Shaping a minibinder against ZapA

A lone histidine sits beside a cluster of greasy side chains on our target, the bacterial cell division protein ZapA. The site takes in that cluster and a second stretch of helix, where leucines and isoleucines run between charged residues. Every structure and binding effect described here is computed, and none is measured.

Here is the target: MARVEINLNNRPYPIACEDGQEPRVREVAAFVQDRIREIQGSVRSATDTHLLVMVALMLGDELLDLREGKIPGAVAAAPSPLDDPELSSRLQKLADRIEAIAARVETP

And here is the starting binder, 90 residues long: SIFDRMADVLAELEGIDPRDMSPELKRAILSFRRSLRRVYRESSNPRELIREGQRVARRFYYLLIYLLAENEEERRRRRGGGGGRHRHHH

Predicted complex (target, then binder):
Amino acid sequence: MARVEINLNNRPYPIACEDGQEPRVREVAAFVQDRIREIQGSVRSATDTHLLVMVALMLGDELLDLREGKIPGAVAAAPSPLDDPELSSRLQKLADRIEAIAARVETP
Amino acid sequence: SIFDRMADVLAELEGIDPRDMSPELKRAILSFRRSLRRVYRESSNPRELIREGQRVARRFYYLLIYLLAENEEERRRRRGGGGGRHRHHH
Repeated sequence: MARVEINLNNRPYPIACEDGQEPRVREVAAFVQDRIREIQGSVRSATDTHLLVMVALMLGDELLDLREGKIPGAVAAAPSPLDDPELSSRLQKLADRIEAIAARVETP
Repeated sequence: SIFDRMADVLAELEGIDPRDMSPELKRAILSFRRSLRRVYRESSNPRELIREGQRVARRFYYLLIYLLAENEEERRRRRGGGGGRHRHHH
């Protein structure tokens, strides 16, 4: 049994792992730390606990989406043309809306 | 879908006067726009565009929901402390 000290959000956490798994634990911790950095600048008032909860929710949400995309026989299949055009249209509408919202934020 | 959930978040943002937004909320809004612009600029095909757009939308969904809740709490505290401004006519 081995132990690895990881740093998340400037705090050390000792983590137990099997011998030889230390590099993998460090890789996972680095991935999580990158997620924390992505939101830290925008959440100055959030506690360390809230930041970690937000990251956990982001990762869990992504995991659930990945599981839903592993439908038998459809994992490697291209989406139907109707699905692709609809998703592209929804994304474009979101982009147009955030452009308008951001413009309002920039104008005093 | 994450896009539908984000659409609801954007509806809330559209209903807030920018003067009533916290600095953190404004920064997140600008960062979301910048991240989506990058997705469109750097994606090579429609499948990649959707995948990267979903990742950006998911990240900002949780960030914006947190910041919207904080913004509402801050506004409640200010209203509770008296939002007086009474220029009153003569």

The binder's first two helices lie along ZapA's C-terminal helix, while its third reaches the patch around ZapA's H50. Each candidate makes substitutions in the binder and is compared with the parent sequence, the best design so far.

We begin with R to Q at position 59 and Y to V at position 66. This candidate is predicted to impair binding. Glutamine trades a salt bridge to ZapA's E38 for a hydrogen bond to the backbone of S42. Valine loses the tyrosine's hold on the target's V43, A46, H50 and M54, and the pose shifts. Either loss could be responsible.

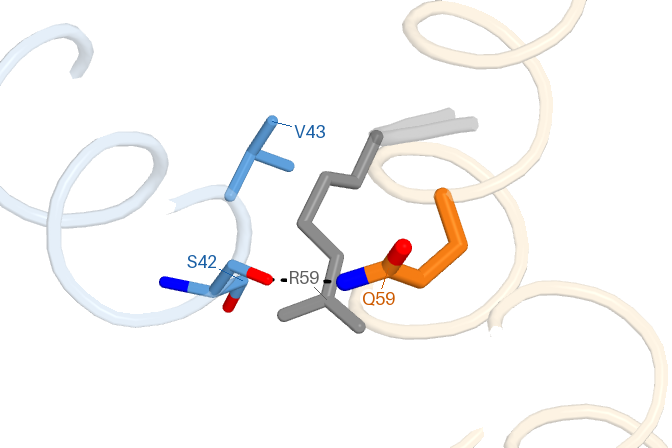
R to Q at position 59 near ZapA's S42 and V43, with the old binder laid onto the new pose, the old side chain gray, the new one orange and target residues blue. Each close-up shows one of several predicted models, with close polar atoms joined by dashes; the discussion ignores those that don't recur across predictions.

Next come A to S at position 11, Y to L at position 40 and A to T at position 57. Predicted binding is about level. Serine gains a hydrogen bond to ZapA's R97, leucine gives up the tyrosine's hydrogen bonds to Q92, and threonine only grazes the target. Gain and loss may cancel.

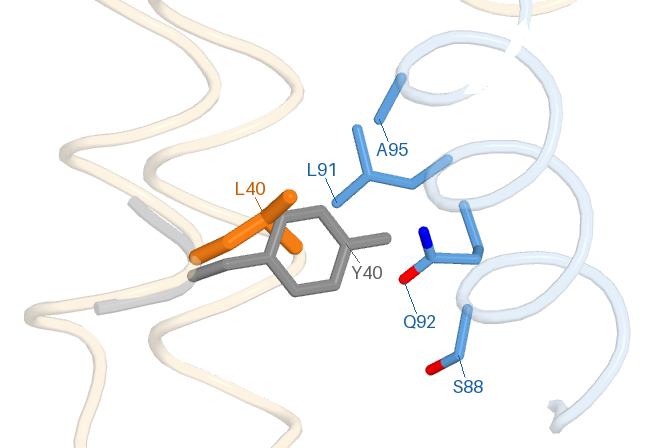
Y to L at position 40, with ZapA's S88, L91, Q92 and A95.

Now take L to F at position 30 and L to Q at position 63. The prediction hardly moves. Phenylalanine covers the same target residues as leucine, A102, V105 and E106. Glutamine exchanges packing against ZapA's V43 for I39 and hydrogen-bonds to S42.

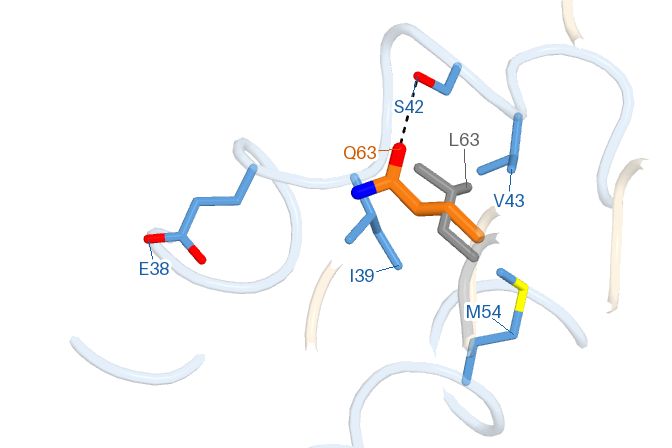
L to Q at position 63, with ZapA's I39, S42 and V43.

With F to L at position 3, Y to L at position 40 and L to R at position 63, the prediction is again a draw. The smaller residue at 3 lets go of ZapA's L87 and L91, and contact with Q92 fades. Arginine may compensate by hydrogen-bonding to the target's S42 and the backbone of E38.

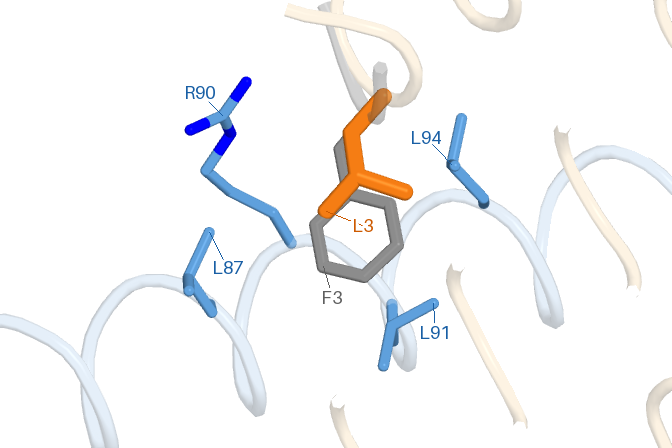
F to L at position 3, with ZapA's L87, R90, L91 and L94.

Consider A to S at position 11, P to R at position 46 and L to I at position 63. Together they are predicted to boost binding, and this becomes the parent sequence. Serine again bonds to ZapA's R97. Where proline had no lasting contact, arginine pairs with the target's acidic D83 and rests on P85 and S88. Branched isoleucine adds I39 while keeping S42 and V43. We cannot divide the credit among them.

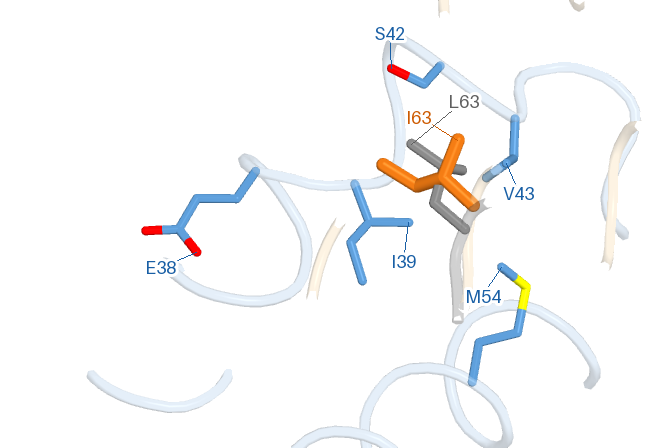
L to I at position 63, with ZapA's I39, S42 and V43.

R to L at position 47 with E to K at position 70 leaves predicted binding essentially unchanged. Leucine stays against ZapA's P72, swapping D83 for G73. Lysine settles onto the target's S45, which glutamate only brushed.

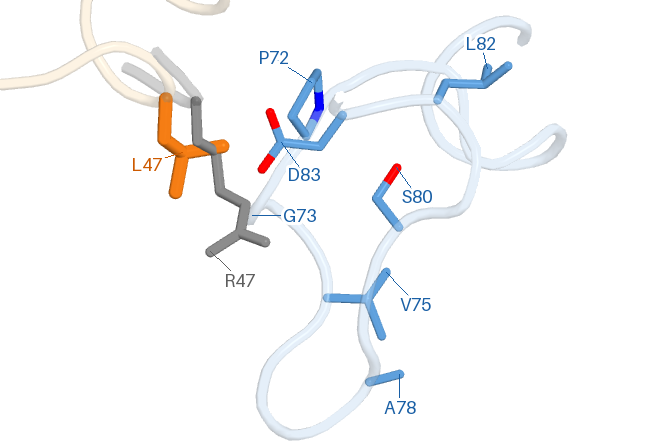
R to L at position 47, with ZapA's P72, G73 and D83.

Now pair E to K at position 70 with E to D at position 74. This candidate comes out ahead in the prediction, and both substitutions enter the parent sequence. Lysine again lies against ZapA's S45, while neither acid at 74 holds the target. Since the same lysine brought no gain in the previous pairing, the contacts do not fully explain this.

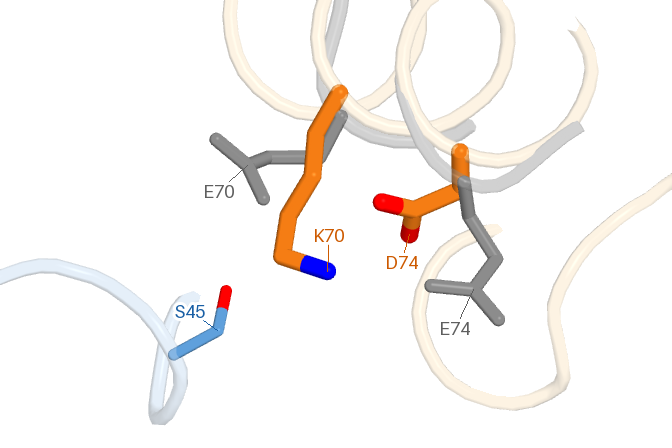
E to K at position 70 and E to D at position 74, with ZapA's S45.

Our next candidate has F to Y at position 32, Y to L at position 40 and L to F at position 64. It ties with the parent sequence in the prediction. Either ring at 32 leans on ZapA's I98, and position 64 stays clear of the target. Leucine once more loses the bonds to Q92, which suggests they are dispensable.

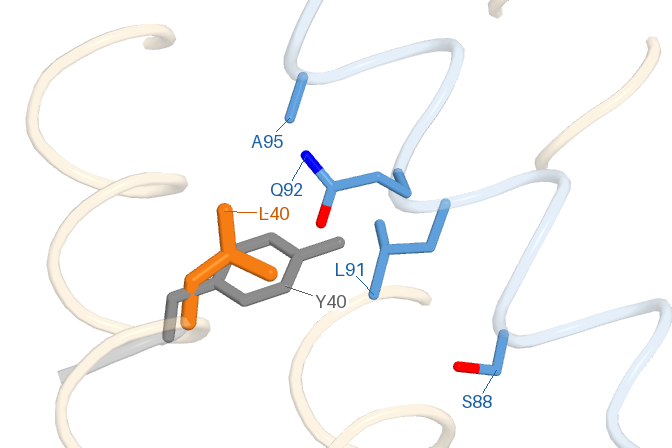
Y to L at position 40, beside ZapA's L91, Q92 and A95.

G to A at position 15 and K to Q at position 26 make no clear predicted difference. Position 15 has no stable contact either way. Glutamine meets ZapA's V105 as lysine did, so that contact seems to need no charge.

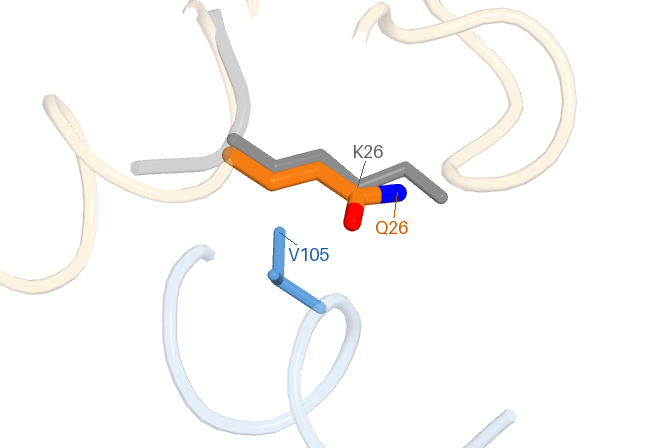
K to Q at position 26, with ZapA's V105.

What about L to M at position 49 and I to F at position 50? Predicted binding holds steady. Methionine only skims ZapA's L91, and phenylalanine keeps L82 and L87 but leaves D84 and S88. A new salt bridge from the binder's R55 to the target's E38 may offset this.

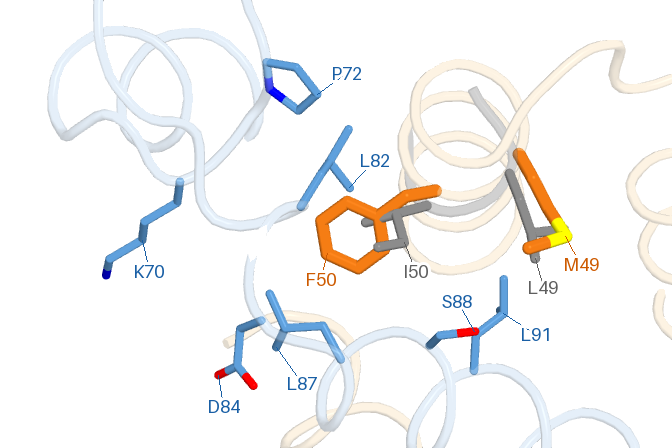
L to M at position 49 and I to F at position 50, with ZapA's L82, L87, S88 and L91.

We turn to L to Q at position 10, Y to R at position 40 and Y to I at position 66. The result is a poorer predicted binder. Glutamine keeps its neighbors but puts a polar group against ZapA's greasy L94 and I101. Arginine still bonds to Q92 but leaves L91. Isoleucine retains only the target's M54, losing the rest of the tyrosine's packing and its hydrogen bonds to S45 and the A46 backbone. Each could contribute.

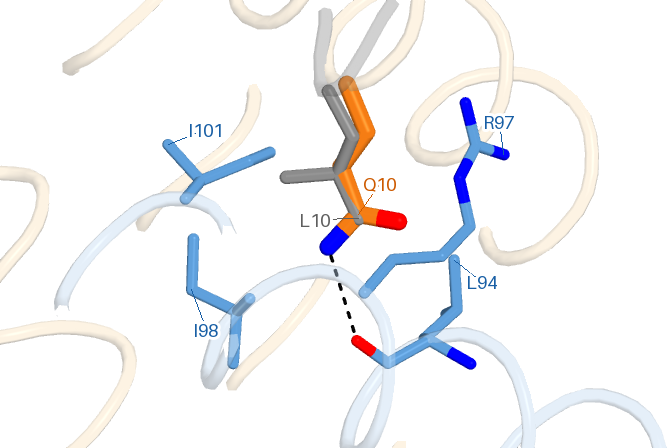
L to Q at position 10, with ZapA's L94, R97, I98 and I101.

Then we have I to L at position 63 and Y to T at position 66. This pair is predicted to diminish binding sharply. Leucine drops ZapA's I39, threonine scarcely reaches M54, and the binder's E24 loses its hydrogen bonds to the target's R44 and S45. Position 63 has tolerated several side chains, leucine included, so the missing ring is the likelier cause.

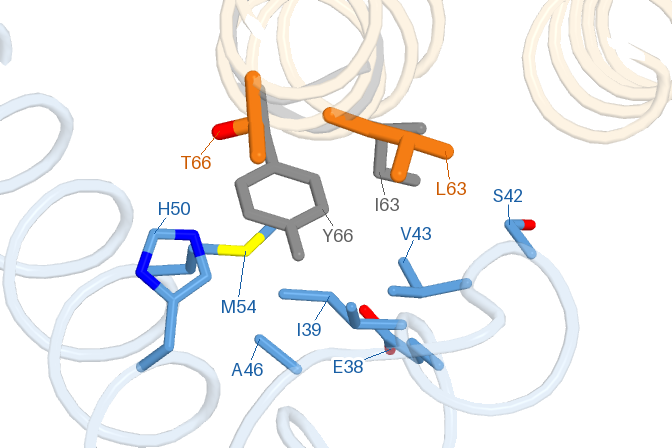
I to L at position 63 and Y to T at position 66, with ZapA's I39, V43, H50 and M54.

For K to Q at position 26 and I to T at position 65, the predicted effect is negligible. Contact with ZapA's V105 survives, and neither residue at 65 engages the target.

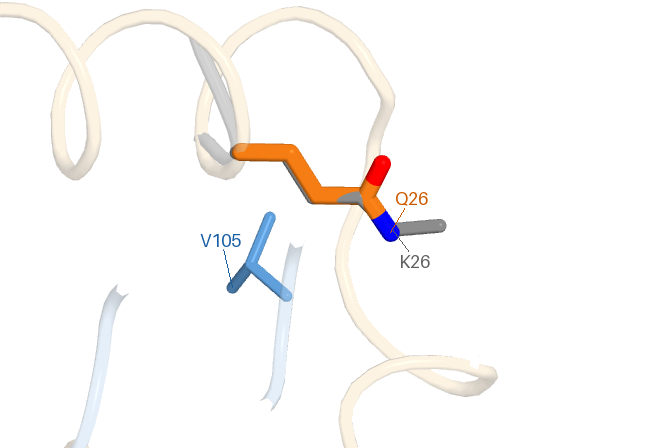
K to Q at position 26, next to ZapA's V105.

Take E to A at position 14, E to K at position 24 and R to Y at position 51. This candidate comes out behind in the prediction. Alanine cannot keep the salt bridge to ZapA's R97. Lysine forfeits glutamate's hydrogen bonds to the target's R44 and S45, plausibly because backbone amides there want an acceptor. The tyrosine's new packing on ZapA's I71 and P72 apparently cannot make up for this.

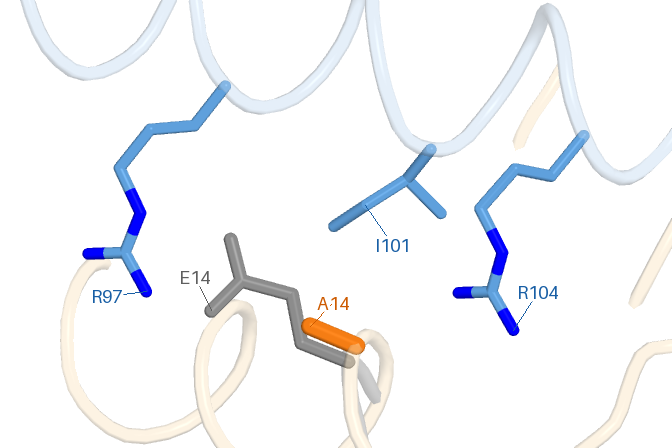
E to A at position 14, with ZapA's R97, I101 and R104.

Another candidate combines E to F at position 14, R to N at position 33 and R to E at position 37. It is predicted to impair binding. Phenylalanine lies on ZapA's I101 and R104, but the salt bridges to R97, E106 and E99 all disappear. Glutamate at 37 now faces the target's E99, and like charges probably add to the cost.

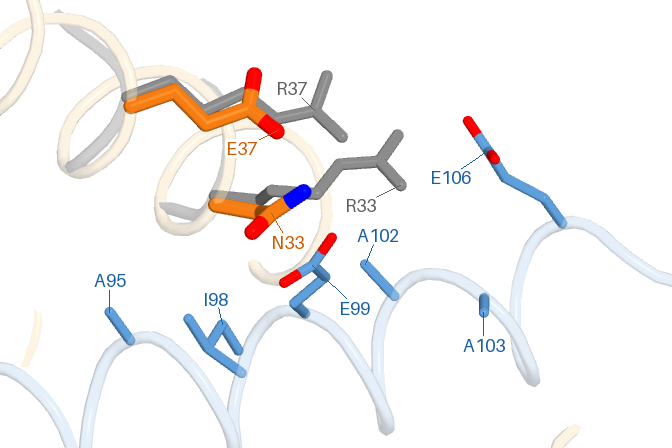
R to N at position 33 and R to E at position 37, with ZapA's E99, A102 and E106.

S to Y at position 11 with R to K at position 46 gives much the same prediction as the parent sequence. Tyrosine loses the hydrogen bond to ZapA's R97, and lysine no longer holds D83, P85 or S88. So these contacts, although they arrived with an improvement, do not appear essential.

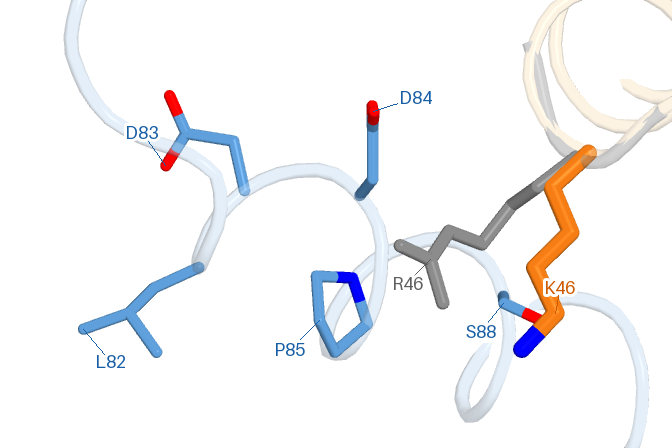
R to K at position 46, with ZapA's D83, P85 and S88.

I to T at position 2 and R to N at position 33 are neutral in the prediction. Position 2 only grazes the target either way. Asparagine stays against ZapA's E99 and A102 without the bridge to E106. That points toward positions 14 and 37 as the source of the earlier setback.

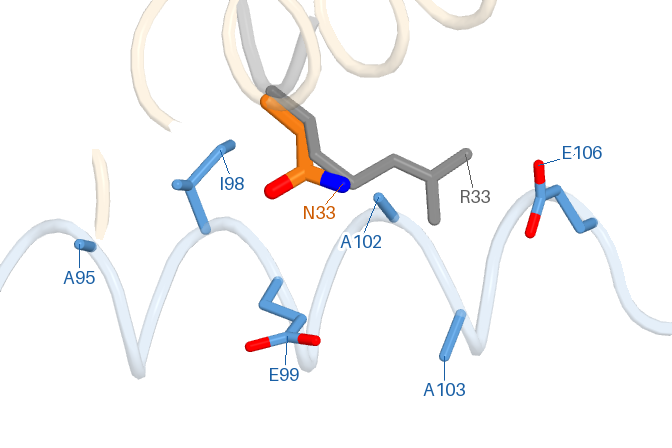
R to N at position 33, with ZapA's E99, A102 and E106.

Now consider F to Y at position 32, Y to R at position 40 and K to E at position 70. They make a poorer predicted binder. The ring at 32 keeps ZapA's I98, arginine leaves L91, and glutamate slips off S45. The binder's E24 also loses its bonds to that loop. Tyrosine at 32 was tolerated before, so suspicion falls on the other two substitutions.

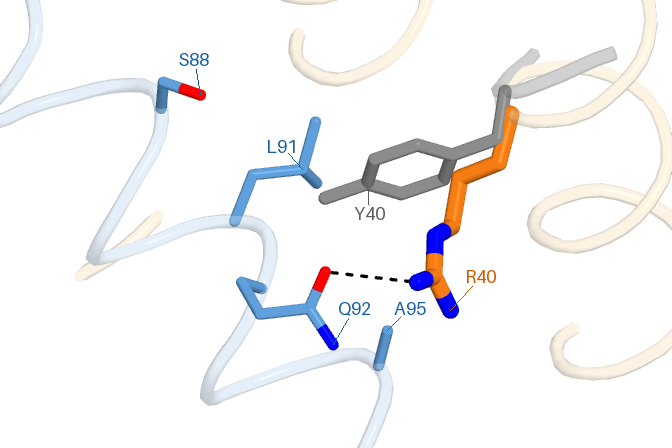
Y to R at position 40, with ZapA's L91, Q92 and A95.

The best design overall therefore carries S11, R46, I63, K70 and D74. It is a far better predicted binder than the start, with a confidently modelled interface.

Its sequence is: SIFDRMADVLSELEGIDPRDMSPELKRAILSFRRSLRRVYRESSNRRELIREGQRVARRFYYILIYLLAKNEEDRRRRRGGGGGRHRHHH

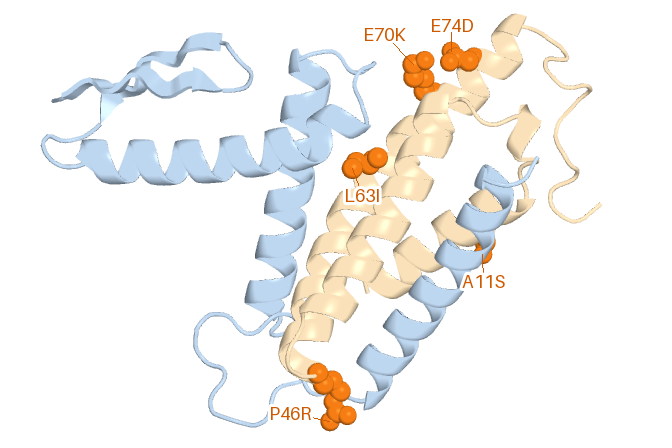
The final complex, with ZapA pale blue, the binder pale orange and side chains that differ from the start as orange spheres.

So what does ZapA want? The predictions favor tyrosine at binder position 66, spread over the target's V43, A46, H50 and M54. Every candidate with a smaller residue there falls behind, although each carries other substitutions too. Nearby, the favored design has isoleucine at 63, lysine at 70 against ZapA's S45, and glutamate at 24 accepting hydrogen bonds from that loop.

Along ZapA's C-terminal helix, the predictions favor a hydrophobic face, including the binder's L10, I29 and an aromatic at 32, edged by complementary charges: glutamate at 14 for the target's R97 and arginine at 37 for its E99. Binder R59 likewise meets ZapA's E38, while positions 11, 26, 33 and 46 look forgiving. On this computed evidence, we should avoid shrinking position 66, removing or reversing the charges at 14, 24, 37 and 70, and putting arginine at 40.